# Antibody replacements at the surface of a CopC domain

A phenylalanine on a short helix marks this site on a CopC domain-containing protein from Burkholderiaceae, with an arginine and a histidine on a strand nearby. The binder is an antibody Fv, numbered sequentially along each chain. All structures and binding outcomes here are computed predictions, with no assay behind them.

Target sequence: MSSPAKVRILFDGPLEPSFTTLTVTDASGKRVNVDKASVDPQQPAVVSVALPPLVAGHYTVHWAAVASDGHRTHGDYSFDVK

Starting design: VH: QVQLVQSGAEVKKPGASVKVSCKASGYTFTDYVMNWVRQAPGQGLEWMGWISPYTGKTNYAQKVQGRVTMTADTSTSTAYMDLRSLRSDDTAVYYCARLFIDGYIWWFDVWGQGTTVTVSS VL: DIVMTQTPLSLSVTPGQPASISCKSSQSVEDDQGNSYLYWYLQKPGQPPQLLIYKASNRASGVPDRFSGSGSGTDFTLKISRVEAEDVGIYYCMQALTLRFTFGQGTKVEIK

## Target H74, S18 and the F19 pocket

Light-chain N35, in CDR-L1, hydrogen-bonds to target H74. Given N35D, the binder is predicted to bind better. The aspartate keeps that bond, and light-chain L99 gains contact with target V66, while light-chain Q33 and L97 each lose a hydrogen bond. These contacts do not clearly explain the gain. N35D is carried forward.

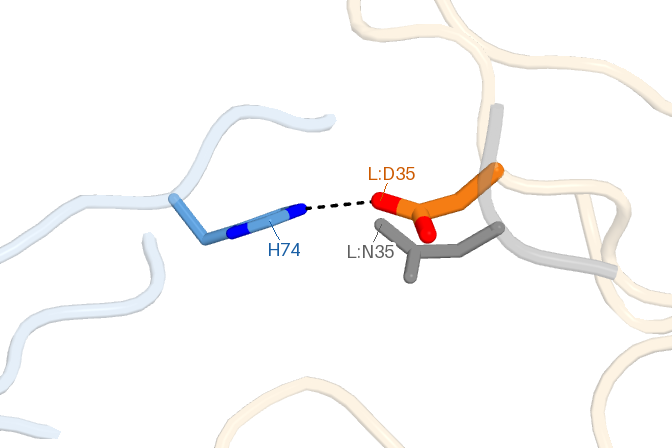
Light-chain N35D beside target H74, with the old side chain gray, the new one orange and the target blue. Here and below, any dashes link polar atoms that lie close in one sampled model; some don't hold up in repeat predictions, and the text doesn't count them.

Heavy-chain T55R and W106R replace a CDR-H2 threonine lying against target P17 and a CDR-H3 tryptophan spanning target F19, V66 and R72. The result is expected to be a far worse binder. The model cannot place it reliably. Trading a broad ring for a positive charge near target R72 is a plausible cause, though neither replacement is tested alone.

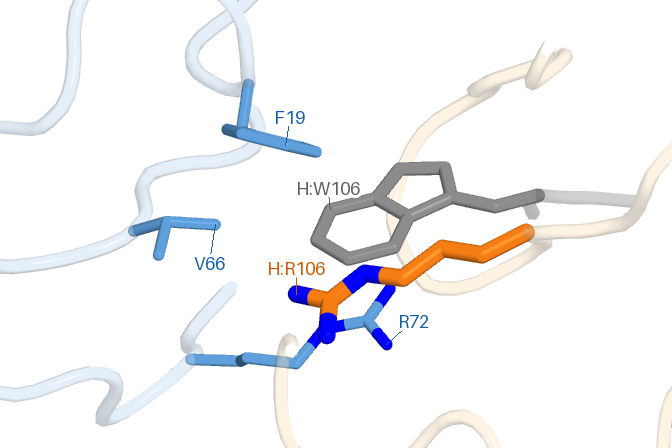
Heavy-chain W106R laid onto the earlier design's pose, with target F19, V66 and R72.

Heavy-chain S52, in CDR-H2, hydrogen-bonds to target S18, as light-chain D35 does to target H74. Swap in S52Y and D35L, and predicted binding ends up far weaker. No dependable binding geometry emerges. Both side chains become larger and less polar, so crowding or lost hydrogen bonds could be responsible.

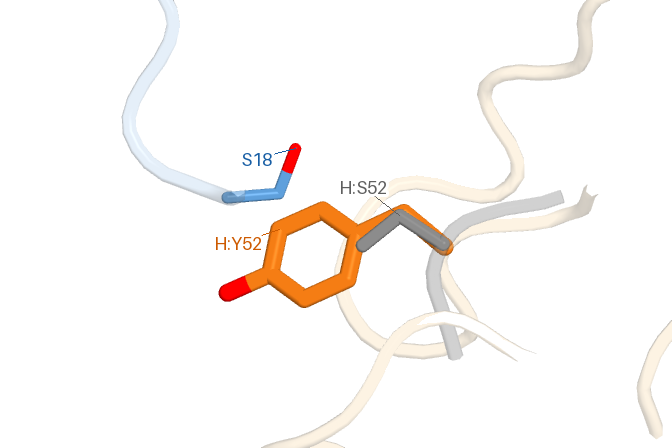
Heavy-chain S52Y beside target S18.

Heavy-chain L99F and light-chain Y37W enlarge residues resting on target F19 and R72, respectively. As a variant of the best design so far, this is a weaker predicted binder. Both new rings keep those partners, but target R72 loses a hydrogen bond to the backbone of heavy-chain Y104 and gains one to that of light-chain L97. The added bulk may shift the arginine.

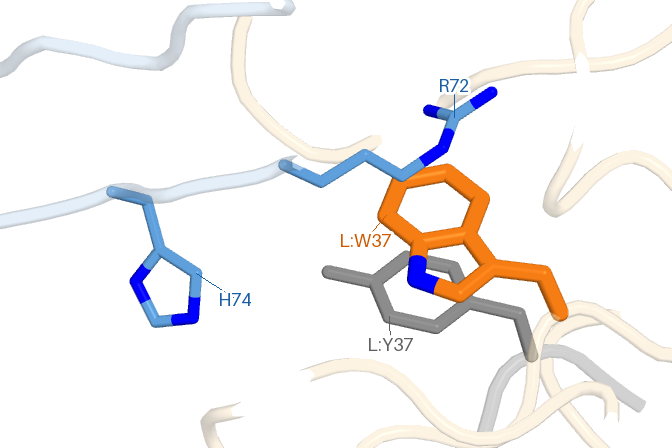
Light-chain Y37W with target R72 and H74.

Heavy-chain S52Y alone replaces the serine bonded to target S18. With this replacement, the binder is expected to bind far worse. Again its placement is uncertain. The tyrosine is enough to account for the earlier loss alongside light-chain D35L, probably because its ring has no room against the target helix.

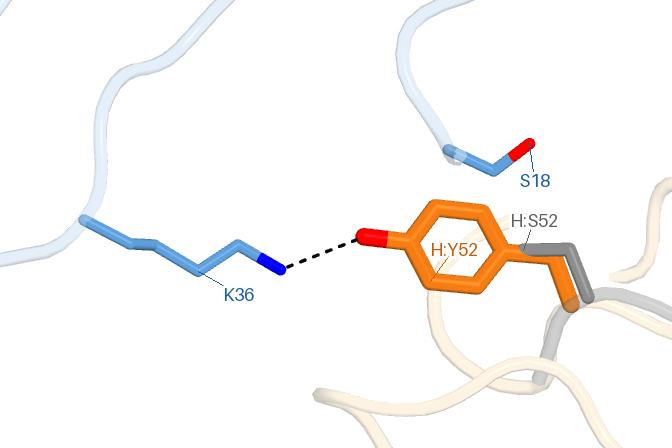
Heavy-chain S52Y with target S18 and K36.

## Around target R72 and P17

Light-chain Y37R and L99I change the tyrosine against target R72 and the CDR-L3 leucine against target F19 and V66. This is predicted to be a much poorer binder. The isoleucine touches target F19 and G70, while the new arginine lies against target R72. Repulsion between the two positive charges is a likely contributor.

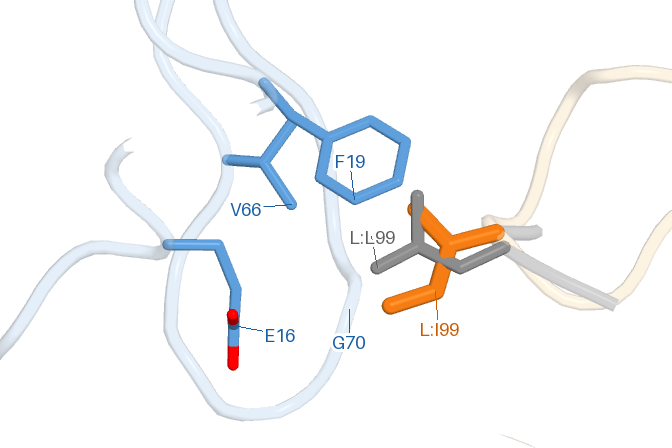
Light-chain L99I with target E16, F19, V66 and G70.

Heavy-chain Y54, in CDR-H2, only grazes target P17 and S18. Swap in Y54S, and the binder is predicted to bind much like the best design so far, which stays in place. The serine just brushes target S18, suggesting that the ring contributes little.

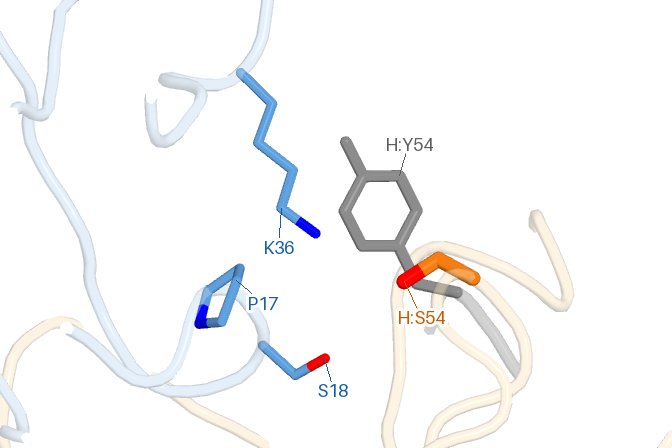
Heavy-chain Y54S with target P17, S18 and K36.

Heavy-chain I101W and light-chain Y37E alter side chains that meet target F19 and R72, respectively. This variant is a far weaker predicted binder, with no trustworthy placement. Glutamate could in principle pair with the arginine, but an oversized tryptophan or the missing tyrosine ring may outweigh that attraction.

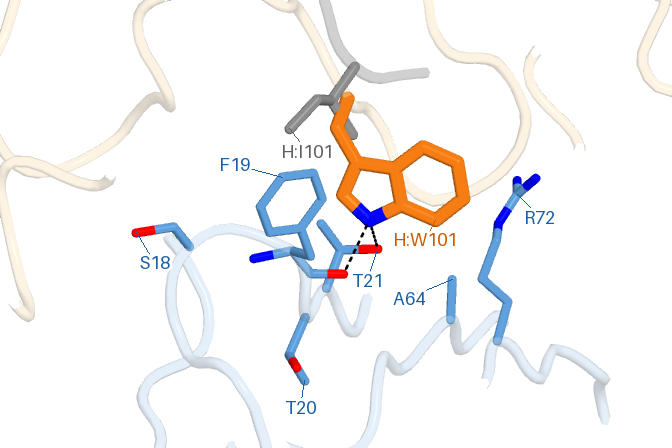
Heavy-chain I101W with target S18, F19, T20, T21, A64 and R72.

## The rim at target H74, G70 and E16

Light-chain D35F replaces the aspartate bonded to target H74. Given this replacement, the binder is expected to bind about as well, and the aspartate stays. The phenylalanine lies against target H74, while heavy-chain Y104 loses its backbone bond to target R72. Ring packing may compensate for the lost polar contacts.

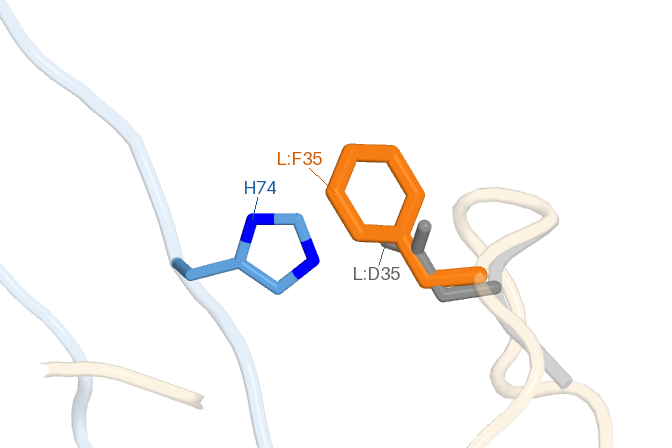
Light-chain D35F beside target H74.

Heavy-chain Y54D and Y104K replace two tyrosines. The first skims target P17 and S18, while the second rests on target H74 and bonds through its backbone to target R72. The change is predicted to be about neutral and is not kept. The aspartate makes no lasting contact, but the lysine preserves both interactions, so neither seems to require a ring.

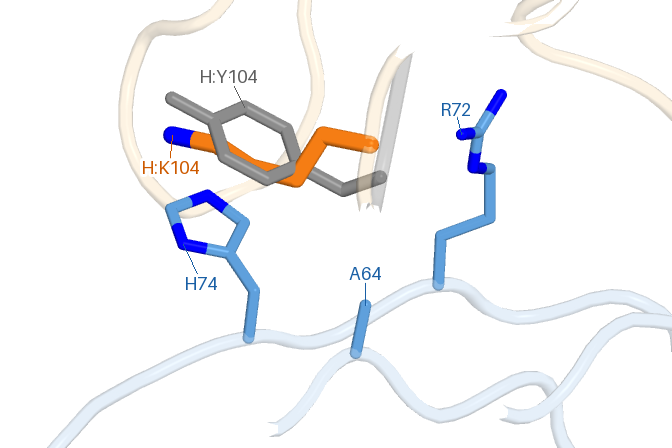
Heavy-chain Y104K with target A64, R72 and H74.

Light-chain D31 lightly touches target R72 and H74, and light-chain L99 sits against target F19 and V66. Swap in D31G and L99V, and modelled binding ends up weaker. The glycine loses touch with the target. The valine keeps both partners and adds a backbone-to-backbone hydrogen bond with target G70, while light-chain L97 reaches target H71. Lost negative charge, a looser loop or the shorter side chain may outweigh these additions.

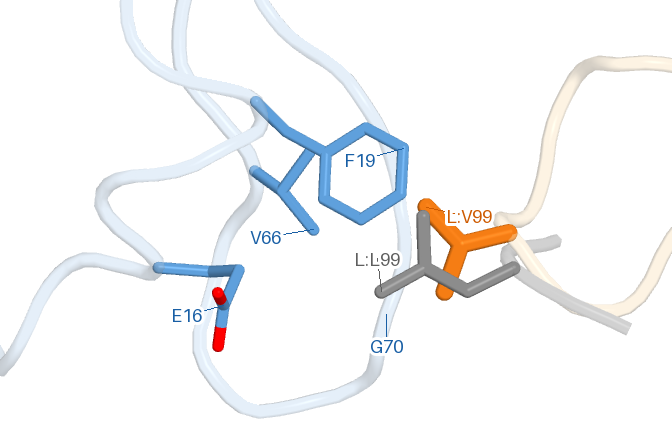
Light-chain L99V with target E16, F19, V66 and G70.

Heavy-chain K57H replaces a lysine salt-bridged to target E16, and light-chain L97W a leucine grazing target G70 and R72. This variant is predicted to be about as effective as the best design so far and is not adopted. The histidine hydrogen-bonds to target E16, and the tryptophan meets target R72 with packing and a backbone bond. A hydrogen bond to target H74 passes from light-chain D35 to light-chain D31. Gains and losses may cancel.

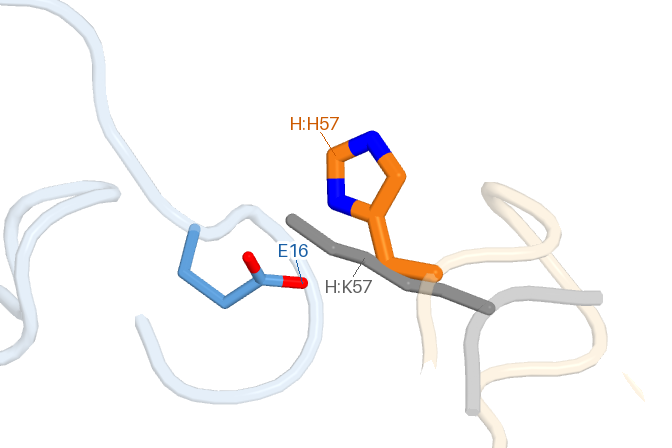
Heavy-chain K57H beside target E16.

## The target helix and the strand from R72 to D76

Heavy-chain W106E and light-chain Y37Q remove two rings flanking target R72, the first of which also covers target F19 and V66. Given both, the binder is predicted to bind worse. The glutamate forms a salt bridge with target R72, but the glutamine finds no stable partner. The arginine again trades the backbone of heavy-chain Y104 for that of light-chain L97. One charge pair apparently cannot repay so much lost packing.

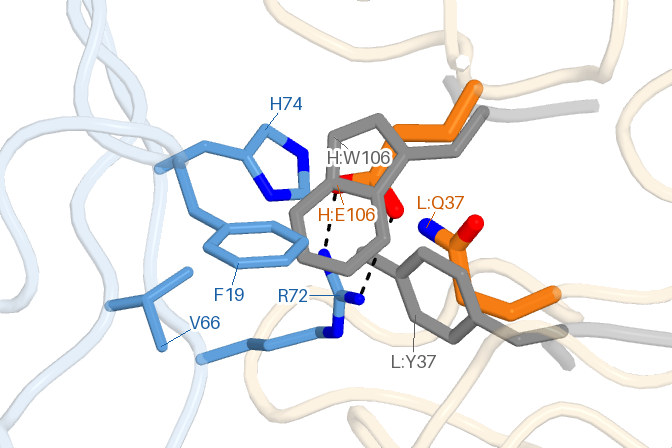
Heavy-chain W106E and light-chain Y37Q with target F19, V66, R72 and H74.

Heavy-chain S52A removes the hydroxyl bonded to target S18, and light-chain A96V enlarges a CDR-L3 residue whose backbone bonds to target R72. This is expected to be a better binder, and both replacements are carried forward. The alanine only brushes target S18, and the valine keeps the backbone bond. Heavy-chain V33 now meets target S18, and light-chain Q33 regains a hydrogen bond to target H74. A closer fit may explain the gain, though the credit cannot be divided.

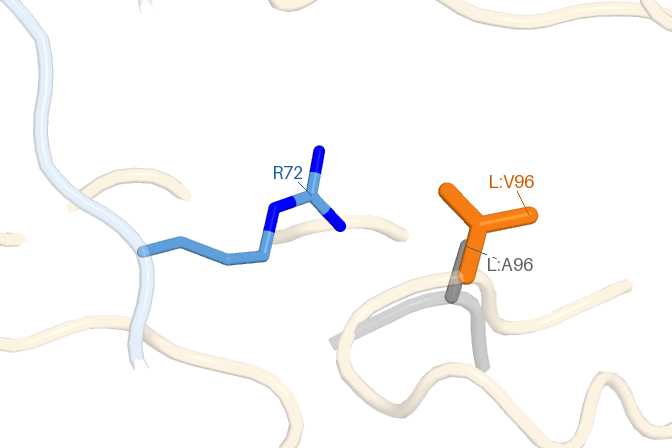
Light-chain A96V beside target R72.

Heavy-chain D31, in CDR-H1, holds target K36 through packing and a backbone bond, while light-chain L99 contacts target F19 and V66. Swap in D31N and L99V, and predicted binding ends up far weaker. The valine keeps its partners, but the asparagine only skims target S18 and K36, and heavy-chain Y54 and T55 lose their packing against target P17. Removing the charge near the target lysine may loosen this edge. The valine, present in two weaker designs, may also contribute.

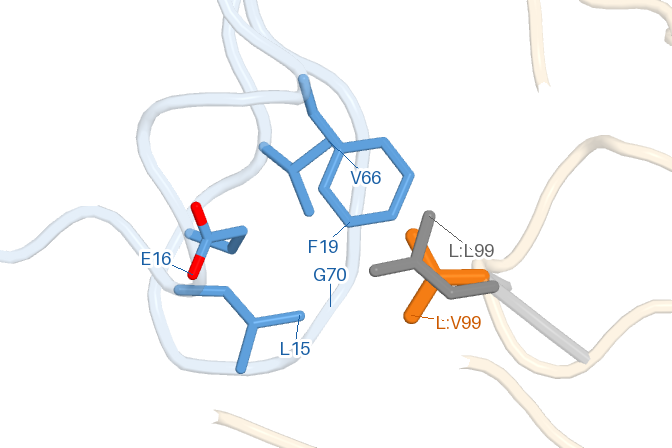
Light-chain L99V with target L15, E16, F19, V66 and G70.

Heavy-chain G103K and Y104D change neighbors in CDR-H3, where the glycine scarcely reaches target T21 and A64 and the tyrosine rests on target H74. As a variant of the best design so far, this is a stronger predicted binder, and both replacements are kept. The lysine lies along target W63 and H74 and forms a salt bridge with target D76. The aspartate packs against and hydrogen-bonds to target H74, and its backbone bonds to target R72. Light-chain Q33 gives up a bond to target H74, but the wider hold on the strand probably outweighs that.

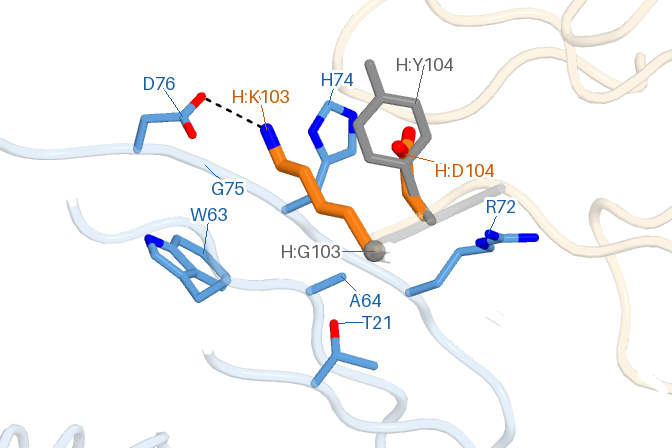
Heavy-chain G103K and Y104D with target T21, W63, A64, R72, H74, G75 and D76.

## The rings beside target F19

Light-chain V96L and F101Y enlarge the valine whose backbone bonds to target R72 and a phenylalanine at the fringe of target F19. Given this pair, the binder is expected to bind worse. Both contacts persist, so they leave the loss unexplained.

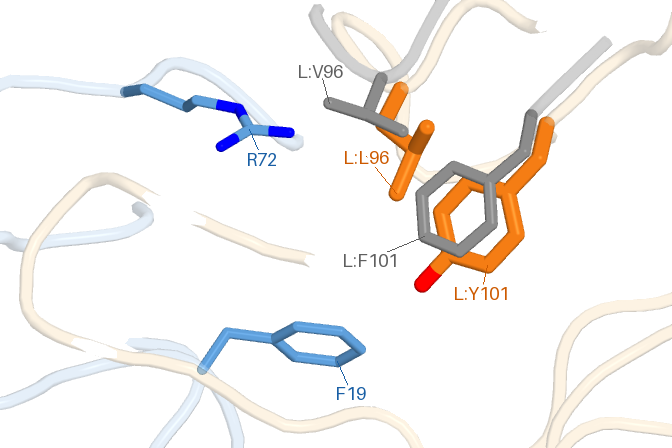
Light-chain V96L and F101Y with target F19 and R72.

Heavy-chain W50F and K57H replace the tryptophan against target F19 and the lysine paired with target E16. The result is predicted to be a worse binder. The smaller ring still meets target F19, and a hydrogen bond takes the place of the salt bridge. Heavy-chain K103 gains contact with target G75, but heavy-chain V33 loses target S18, and light-chain L99 loses target V66 and G70. Together the replacements may loosen the pocket.

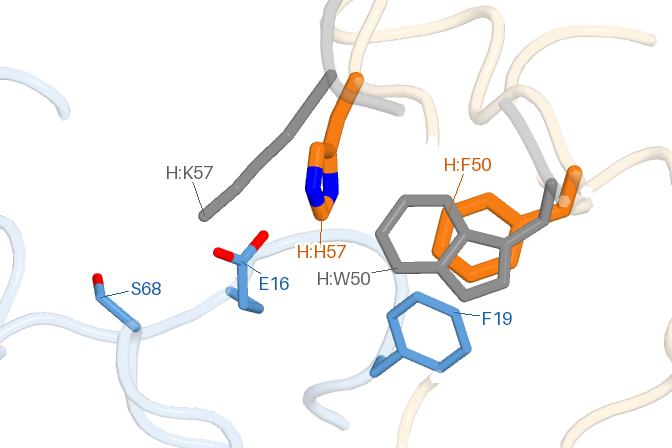
Heavy-chain W50F and K57H with target E16, F19 and S68.

## The whole interface

The best design overall carries heavy-chain S52A, G103K and Y104D with light-chain N35D and A96V. It is predicted to bind far better than the starting design, with a confidently modelled interface.

Final design: VH: QVQLVQSGAEVKKPGASVKVSCKASGYTFTDYVMNWVRQAPGQGLEWMGWIAPYTGKTNYAQKVQGRVTMTADTSTSTAYMDLRSLRSDDTAVYYCARLFIDKDIWWFDVWGQGTTVTVSS VL: DIVMTQTPLSLSVTPGQPASISCKSSQSVEDDQGDSYLYWYLQKPGQPPQLLIYKASNRASGVPDRFSGSGSGTDFTLKISRVEAEDVGIYYCMQVLTLRFTFGQGTKVEIK

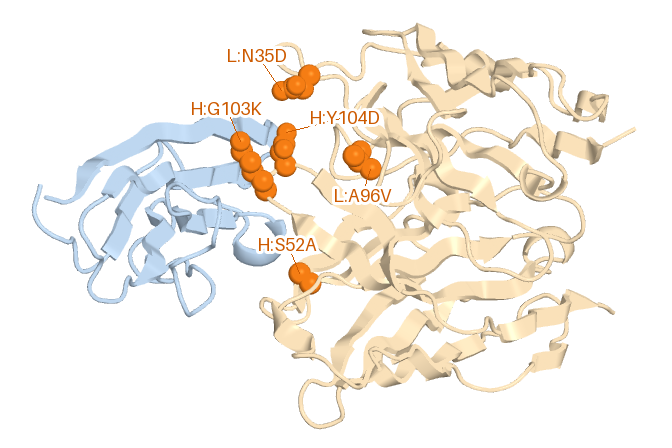
The final complex, with the target pale blue, the binder pale orange and side chains that differ from the start as orange spheres.

The predictions favor a hydrophobic pocket around target F19, built from heavy-chain V33, W50, L99, I101 and W106 and light-chain L99. Target R72 is best served by the rings of heavy-chain W106 and light-chain Y37, with backbone hydrogen bonds from heavy-chain D104 and light-chain V96.

Around that core, they favor complementary polar residues: heavy-chain K57 at target E16, heavy-chain D31 at target K36, and the heavy-chain pair K103 and D104 at target D76 and H74. Light-chain position 35 accepts aspartate or phenylalanine, heavy-chain position 54 tolerates small polar residues, and heavy-chain position 52 does best when small.

The clearest thing to avoid is a bulky ring at heavy-chain position 52. On the evidence of paired replacements, the predictions also disfavor enlarging the aliphatic pocket residues, shortening light-chain L99, and exchanging the rings beside target R72 for charged or polar side chains, even when a salt bridge results.